# Side chains at the interface of a minibinder and YtkD

The surface this binder covers is a patch of β-strands, with aromatic and other nonpolar side chains, bordered by loops and helices that carry many charges. It belongs to YtkD, a putative 8-oxo-dGTP diphosphatase from Bacillota. The binder is a helical minibinder of 89 residues.

Target sequence: MIKVNFYKWNEVNDKDLLFAVIVSRYKDKWILSKHKERNTWEIPGGHRELGEEIKNTAIRELQEETGANIFDIKPICVYSVTKDDTDNTKHPTETFGGLFFAEVSEVRKLPNLEIEKIDFFDYLPKELTYPEIQPKLLKKVISFIEK

Starting binder sequence: DKDLKEELSFVFGGLDKALAPKGFKTVEQAEKAKKSLEELYKEYKKIYENLLKNTNDPKLVKEHWKEVEKIFKKYEKEFDEIIEELKKQ

In silico complex, binder last:
Amino acid sequence: MIKVNFYKWNEVNDKDLLFAVIVSRYKDKWILSKHKERNTWEIPGGHRELGEEIKNTAIRELQEETGANIFDIKPICVYSVTKDDTDNTKHPTETFGGLFFAEVSEVRKLPNLEIEKIDFFDYLPKELTYPEIQPKLLKKVISFIEK
Amino acid sequence: DKDLKEELSFVFGGLDKALAPKGFKTVEQAEKAKKSLEELYKEYKKIYENLLKNTNDPKLVKEHWKEVEKIFKKYEKEFDEIIEELKKQ
Repeated sequence: MIKVNFYKWNEVNDKDLLFAVIVSRYKDKWILSKHKERNTWEIPGGHRELGEEIKNTAIRELQEETGANIFDIKPICVYSVTKDDTDNTKHPTETFGGLFFAEVSEVRKLPNLEIEKIDFFDYLPKELTYPEIQPKLLKKVISFIEK
Repeated sequence: DKDLKEELSFVFGGLDKALAPKGFKTVEQAEKAKKSLEELYKEYKKIYENLLKNTNDPKLVKEHWKEVEKIFKKYEKEFDEIIEELKKQ
């Protein structure tokens, strides 16, 4: 079972955040992207590049994967992903990422050739690339922005 | 195991793009970025080793790591070539 844990933004050093995920909204709908090599939808995101601060990773991935041009982006929390192989008392290693929220005001043509298209959803579609991870991330952001 | 496949894809996917060199103007810039690559390798190897210890499918974990290791070796070589070329300037 995949376990997703959440931490306050300042509980993990920026250098230890390996990826960023950006839950983004345009005209009250969620933005998802579809990679050319996959037949599934994803919340925009990606890995930190060499020497990059995680907020800049989030900005870059949002722009590259959605074509967002005018937006307001803020950190929500740190998340971790682990797999619990249960019957052991072992302490599984957590991998950490930054979870962001973006309110997008303007979207332009996709700059990234790896992305086939984006679309706008009231609810997450059935065909997700990371079905055990992405719904939990969206739910966390919703709970945060709805107070 | 679908959950293991999802976790491995989420953690290790996309590194080819993330580790690619991004235009350096000086030897110092390129060497600093190479050091960052070496530090990231240690972090991902540690993640791999813990995944391997905690899994009931070590063959799948090893298969994913093999591809990750190829990516790191590829870019280590590319950084060495970039540094050599910059030293000629």

Every structure and every effect on binding described here comes from computation, not from measurement. Each trial makes one substitution in the parent sequence, meaning the best binder design up to that point, and is compared with it.

## Helix 1 and the loop that follows it

Binder E6, in helix 1, rests against target I2, Y130, P131, E132 and I133, and hydrogen bonds to the backbone of E132 and I133. Is the E6→M variant a poorer binder than the parent sequence?

Result: No, it is predicted to be equivalent. Methionine keeps I2, Y130 and E132 but loses the hydrogen bonds, while binder S36 gains one to the backbone of target G51. E6 stays.

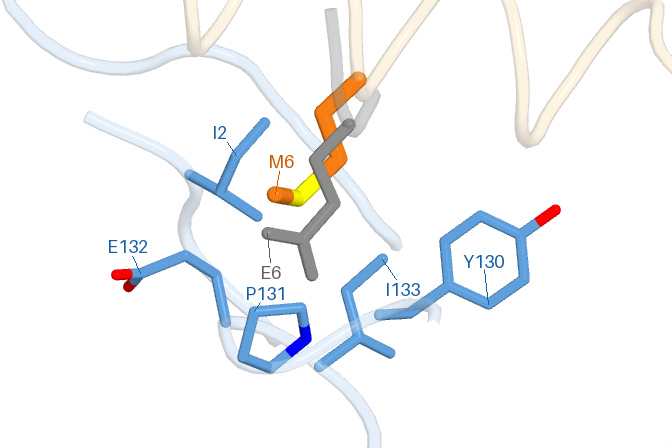
E6→M, with the old side chain in gray, the new one in orange and target I2, Y130, P131, E132 and I133 in blue. Dashes in these pictures mark polar contacts in a single prediction; the text follows the consensus of the predictions, so the two can differ.

Binder L4, also in helix 1, leans on target K83. Is the L4→E variant predicted to bind more strongly?

Result: No, it appears comparable, and L4 stays. Glutamate keeps the contact and adds a salt bridge with K83. Water may compete for these charges well enough to cancel the benefit.

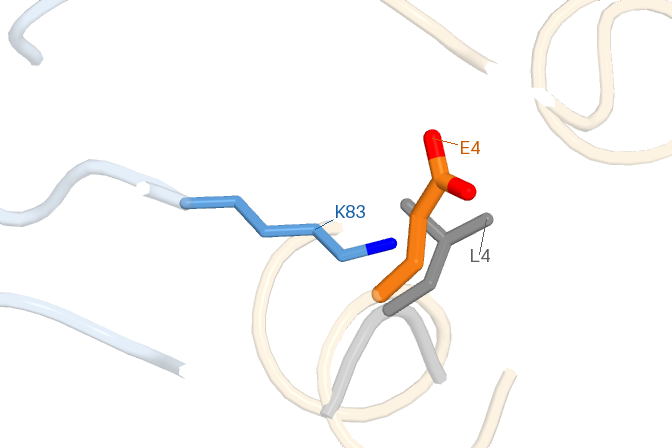
L4→E beside target K83.

Binder D3, early in helix 1, hydrogen bonds to the backbone of target M1, touches I2 and sits near the like charge of E132. Is D3→E worth making?

Result: Not for binding, as no change is expected. The longer acid repeats those interactions, including the close approach to E132. Some contacts shift elsewhere without net benefit, so D3 stays.

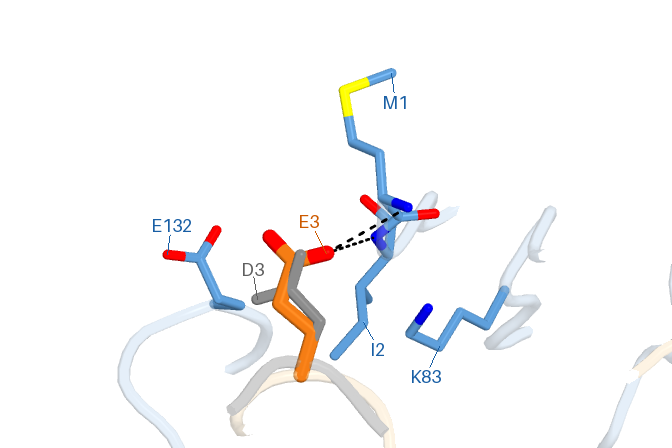
D3→E with target M1, I2, K83 and E132.

Binder G14, in the loop after helix 1, only grazes target H47. Is the G14→Q variant a poorer binder than the parent sequence?

Result: Yes, it is predicted to be far poorer, and G14 stays. The variant cannot be placed reliably on the target. The loop may need a backbone shape that favors glycine, or may lack room for a side chain.

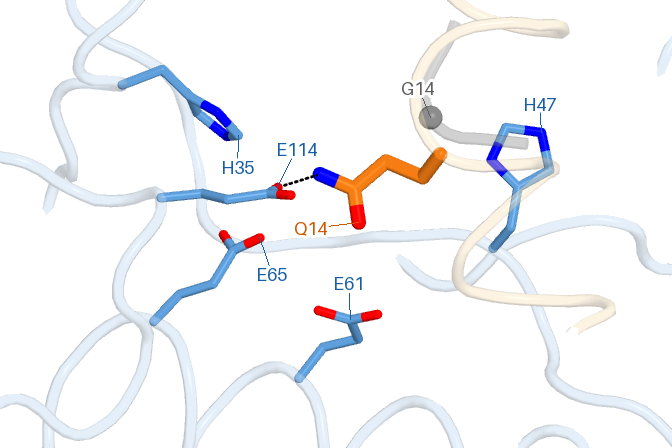
G14→Q with target H35, H47, E61, E65 and E114.

Binder E6 lies along target I2 and the stretch from Y130 to I133. Is the E6→V variant predicted to bind more strongly?

Result: No, it appears comparable and is set aside. Valine just brushes Y130 and I133, which suggests that the packing and hydrogen bonds of glutamate bring little net benefit.

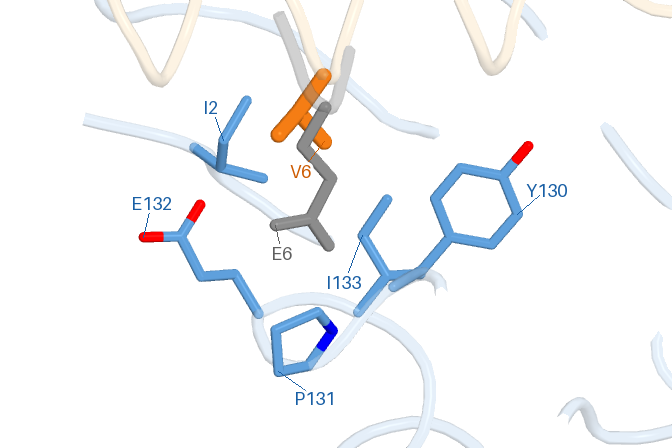
E6→V with target I2 and Y130 through I133.

## The target-facing sides of helices 1 and 3

Binder E43, in helix 3, has no consistent contact with the target. Is E43→I worth making?

Result: Probably, yes. A gain in binding is predicted. Isoleucine settles against target L18, and binder S36 hydrogen bonds to the backbone of target G51. A nonpolar side chain likely covers the leucine better than a water-seeking carboxylate can. I43 joins the parent sequence.

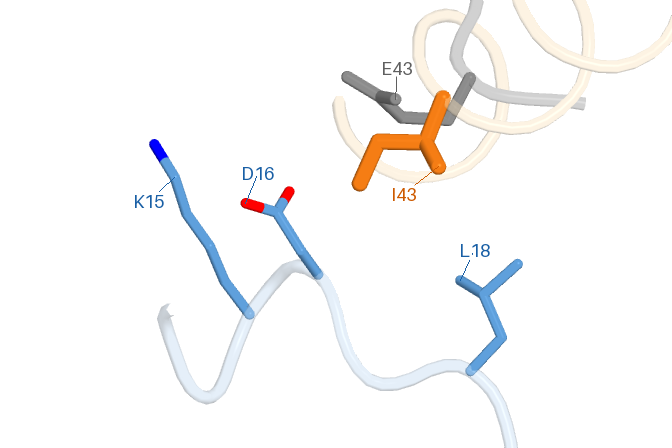
E43→I with target K15, D16 and L18.

With I43 in place, binder E6 keeps its packing and its hydrogen bonds to the backbone of target E132 and I133. Is the E6→M variant a poorer binder than this parent sequence?

Result: No, the prediction is again an equivalent binder. Methionine lies along target Y130 through I133 without those bonds, further evidence of a tolerant position. E6 stays.

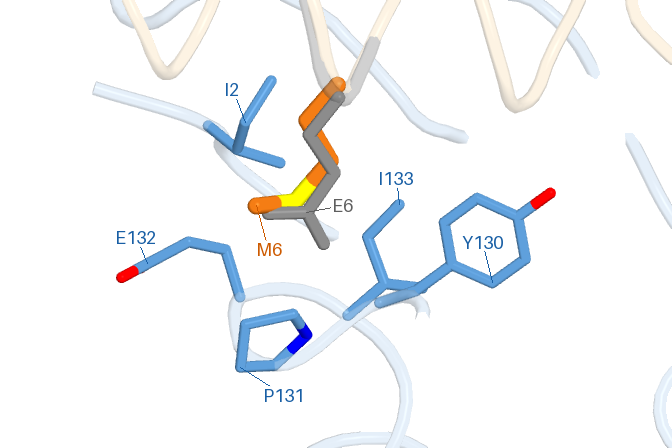
E6→M with target I2, Y130, P131, E132 and I133.

Binder V11, in helix 1, presses against target T95, while its backbone hydrogen bonds to H47. Is the V11→Q variant predicted to bind more strongly?

Result: No, it appears to bind more weakly, and V11 stays. No dependable model of the complex emerges. One possibility is that a longer, polar side chain fits poorly in a space suited to compact valine.

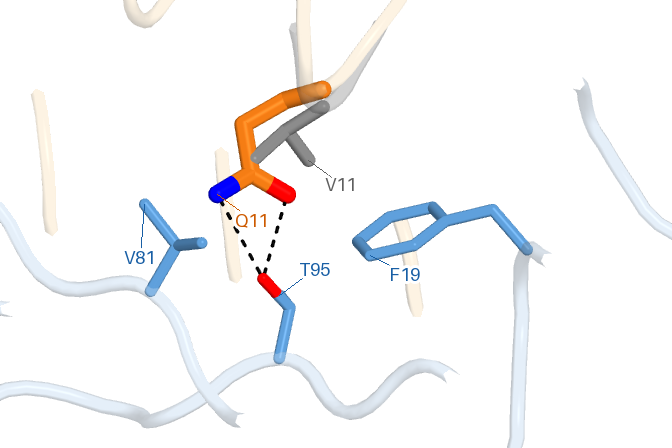
V11→Q with target F19, V81 and T95.

## From helix 2 to helix 3

Binder K22, in the loop after helix 2, forms a salt bridge with target E49. Would K22→H be worthwhile?

Result: Not for binding, which is expected to stay about the same. Histidine hardly reaches E49, so the lost salt bridge probably contributes little. K22 stays.

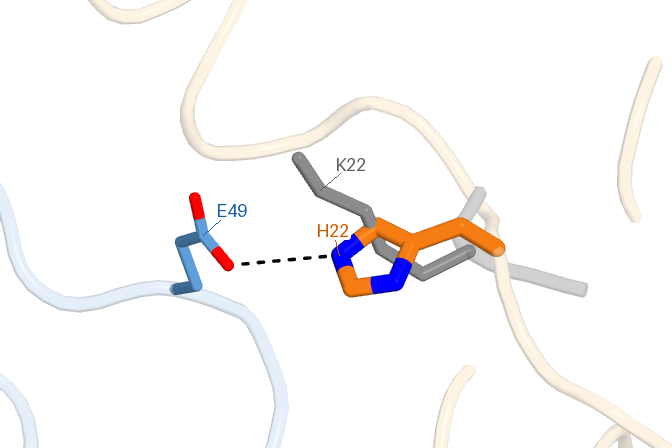
K22→H beside target E49.

Binder I47, in helix 3, sits against target T95. Is the I47→W variant a poorer binder than the parent sequence?

Result: No, it is modelled as equivalent, and I47 stays. Tryptophan spreads over target T93, E94 and T95. Binder Y44 gains a hydrogen bond to target H47, but the backbones of binder V11 and G13 lose theirs, so gains and losses may cancel.

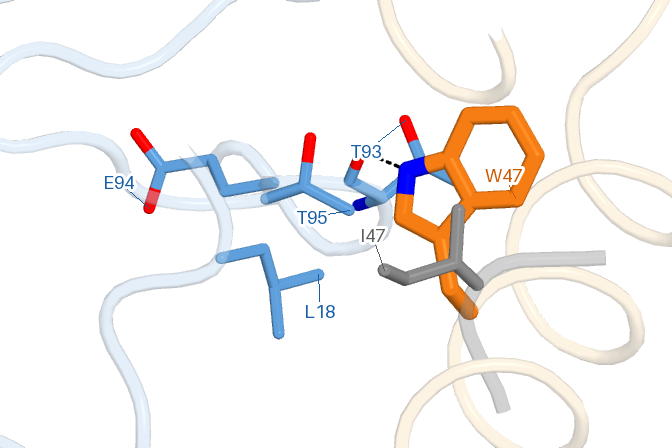
I47→W with target L18, T93, E94 and T95.

Binder L19, in helix 2, makes only glancing contact with target L50. Is the L19→K variant predicted to bind more strongly?

Result: No, it appears to bind more weakly, and L19 stays. The variant's position on the target is uncertain, so contacts cannot explain the loss. Leucine may support the binder's own fold in a way charged lysine cannot.

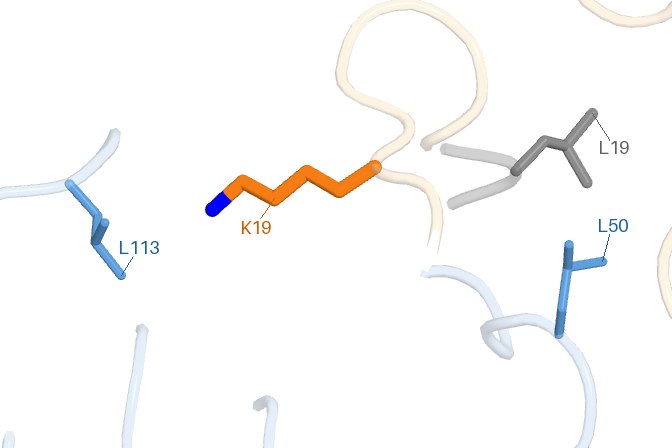
L19→K, laid onto the pose of the parent sequence, with target L50 and L113.

## The target's aromatic patch and its rim

Binder F10, in helix 1, nestles among target F19, Y79, V81, Y130 and I133. Is F10→Y worth making?

Result: Probably, yes, since binding is predicted to improve. Tyrosine keeps all those neighbors and adds a hydrogen bond to target Y79. Giving the hydroxyl a partner while preserving ring packing seems to outweigh the loss of binder K17's salt bridge with target E61 and binder E6's hydrogen bond to target I133. Y10 is carried forward.

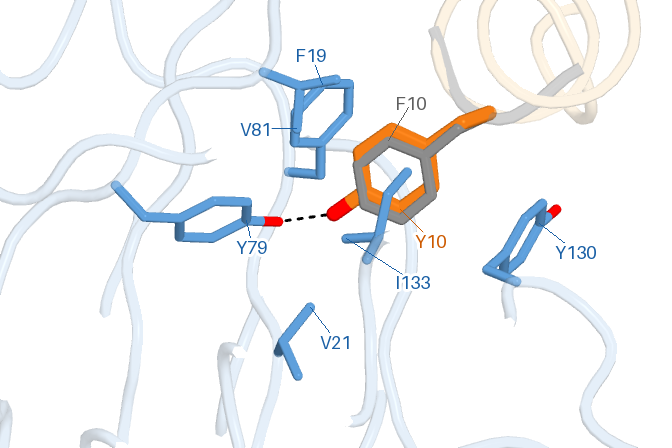
F10→Y with target F19, V21, Y79, V81, Y130 and I133.

Binder D3 still touches target I2 and bonds to the backbone of M1, close to negatively charged E132. Is the D3→R variant a poorer binder than the parent sequence?

Result: Yes, it is predicted to be poorer, and D3 stays. Arginine forms a salt bridge with E132 but gives up M1 and I2, and binder E6 loses its packing against target I2 and Y130. The charge pair apparently fails to repay those losses.

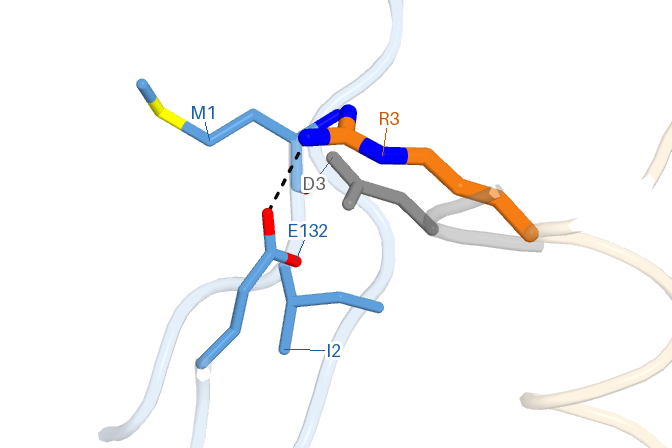
D3→R with target M1, I2 and E132.

## The target's stretch from H47 to L50

Binder A18, in helix 2, skims target H47, R48, E49 and L50. Is the A18→S variant predicted to bind more strongly?

Result: No, it appears comparable, so A18 stays. Serine rests on H47 without hydrogen bonding to the target, and may simply act as another small side chain.

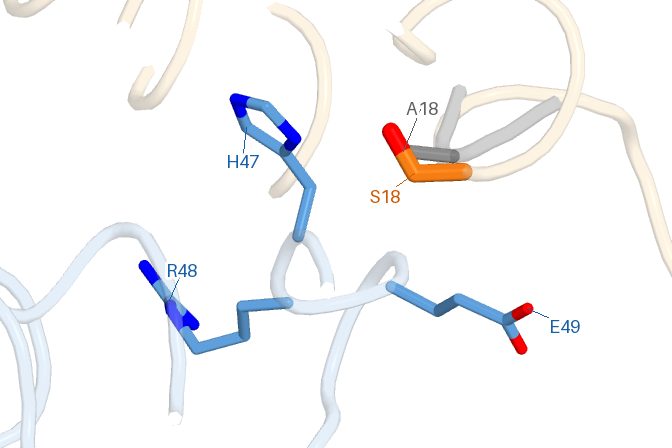
A18→S with target H47, R48 and E49.

Binder F79, in helix 4, lies against target L50. Would F79→Y be worthwhile?

Result: Probably not, because binding is predicted to fall. The ring still meets L50. Some contacts form elsewhere, but binder I43 leaves target L18 and binder S36 loses its bond to target G51. The hydroxyl finds no partner on the target and may disturb the packing of the binder's helices. F79 stays.

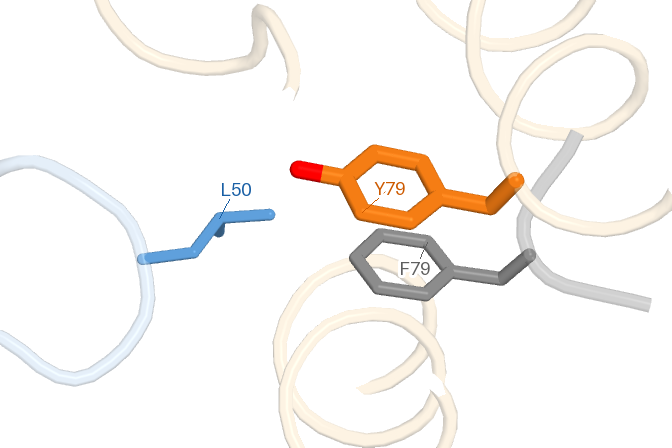
Binder F79→Y beside target L50.

## The middle of helix 1

Binder S9 only brushes target Y130. Is the S9→D variant a poorer binder than the parent sequence?

Result: No, it is predicted to be a better binder. Aspartate forms a salt bridge with target R38 and both touches and hydrogen bonds to Y130, while binder N50 gains a hydrogen bond to target T93. A positive charge beside a hydrogen bond donor plausibly makes this a good site for a carboxylate. D9 enters the parent sequence.

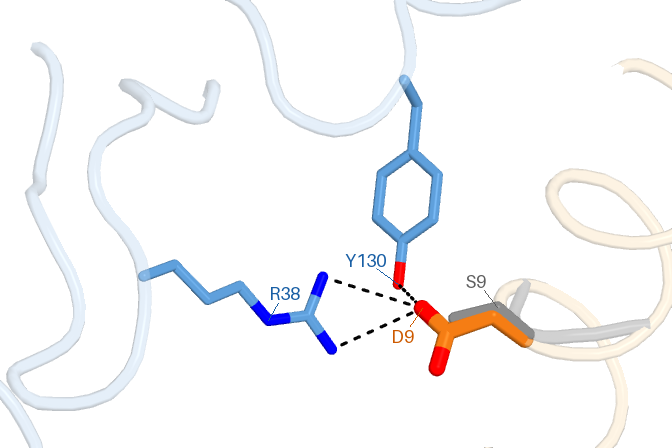
S9→D with target R38 and Y130.

Binder E7 makes only faint contact with target I2, T82 and K83. Is the E7→Y variant predicted to bind more strongly?

Result: Yes, it appears to bind more strongly. Tyrosine fits against target I2, V81, T82 and K83 and hydrogen bonds to the backbone of T93. Binder D3 and L4 close onto target K83, though binder N50 loses its bond to T93. The ring likely fills space that glutamate leaves open. Y7 is kept.

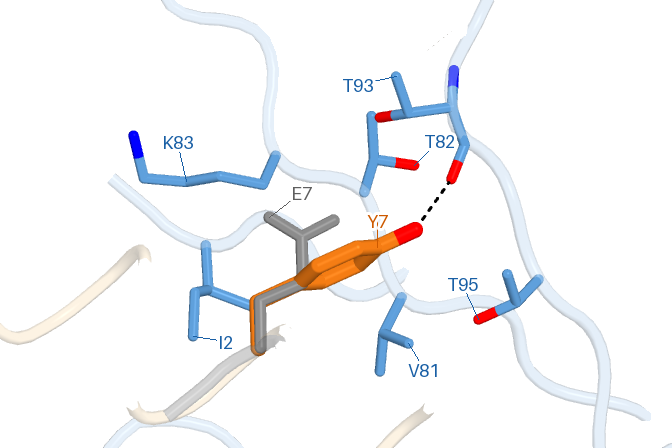
E7→Y with target I2, V81, T82, K83, T93 and T95.

## The whole interface

The best design overall combines E43→I, F10→Y, S9→D and E7→Y. It is predicted to bind far better than the starting design, and its interface is modelled with confidence.

Final binder sequence: DKDLKEYLDYVFGGLDKALAPKGFKTVEQAEKAKKSLEELYKIYKKIYENLLKNTNDPKLVKEHWKEVEKIFKKYEKEFDEIIEELKKQ

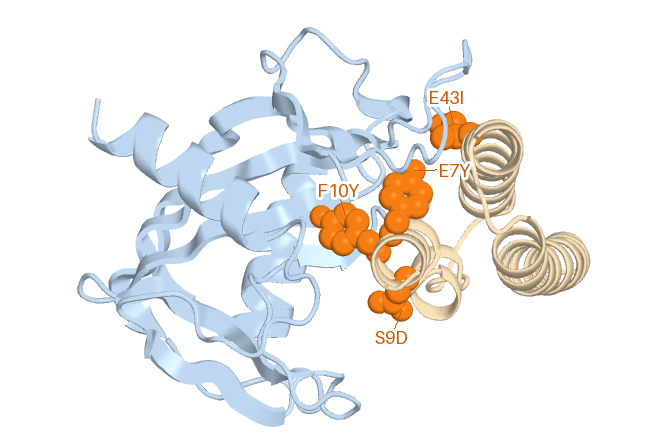
The final complex, with the target in pale blue, the binder in pale orange and the side chains that differ from the start as orange spheres.

What does YtkD want from a binder? The predictions favor an interface centered on helix 1. They prefer tyrosine at binder positions 7 and 10, where it combines ring packing with a hydrogen bond, aspartate at 9 facing target R38 and Y130, and compact valine at 11. Beyond that helix, they favor glycine at 14 and nonpolar side chains at 43, against target L18, and at 19 and 79, near target L50.

Binder positions 4, 6, 18, 22 and 47 accept the substitutions tried without predicted gain, and position 3 takes either acid. The predictions argue against glutamine at 11 and especially at 14, lysine at 19, tyrosine at 79, and arginine at 3, where a new salt bridge comes at the expense of existing packing.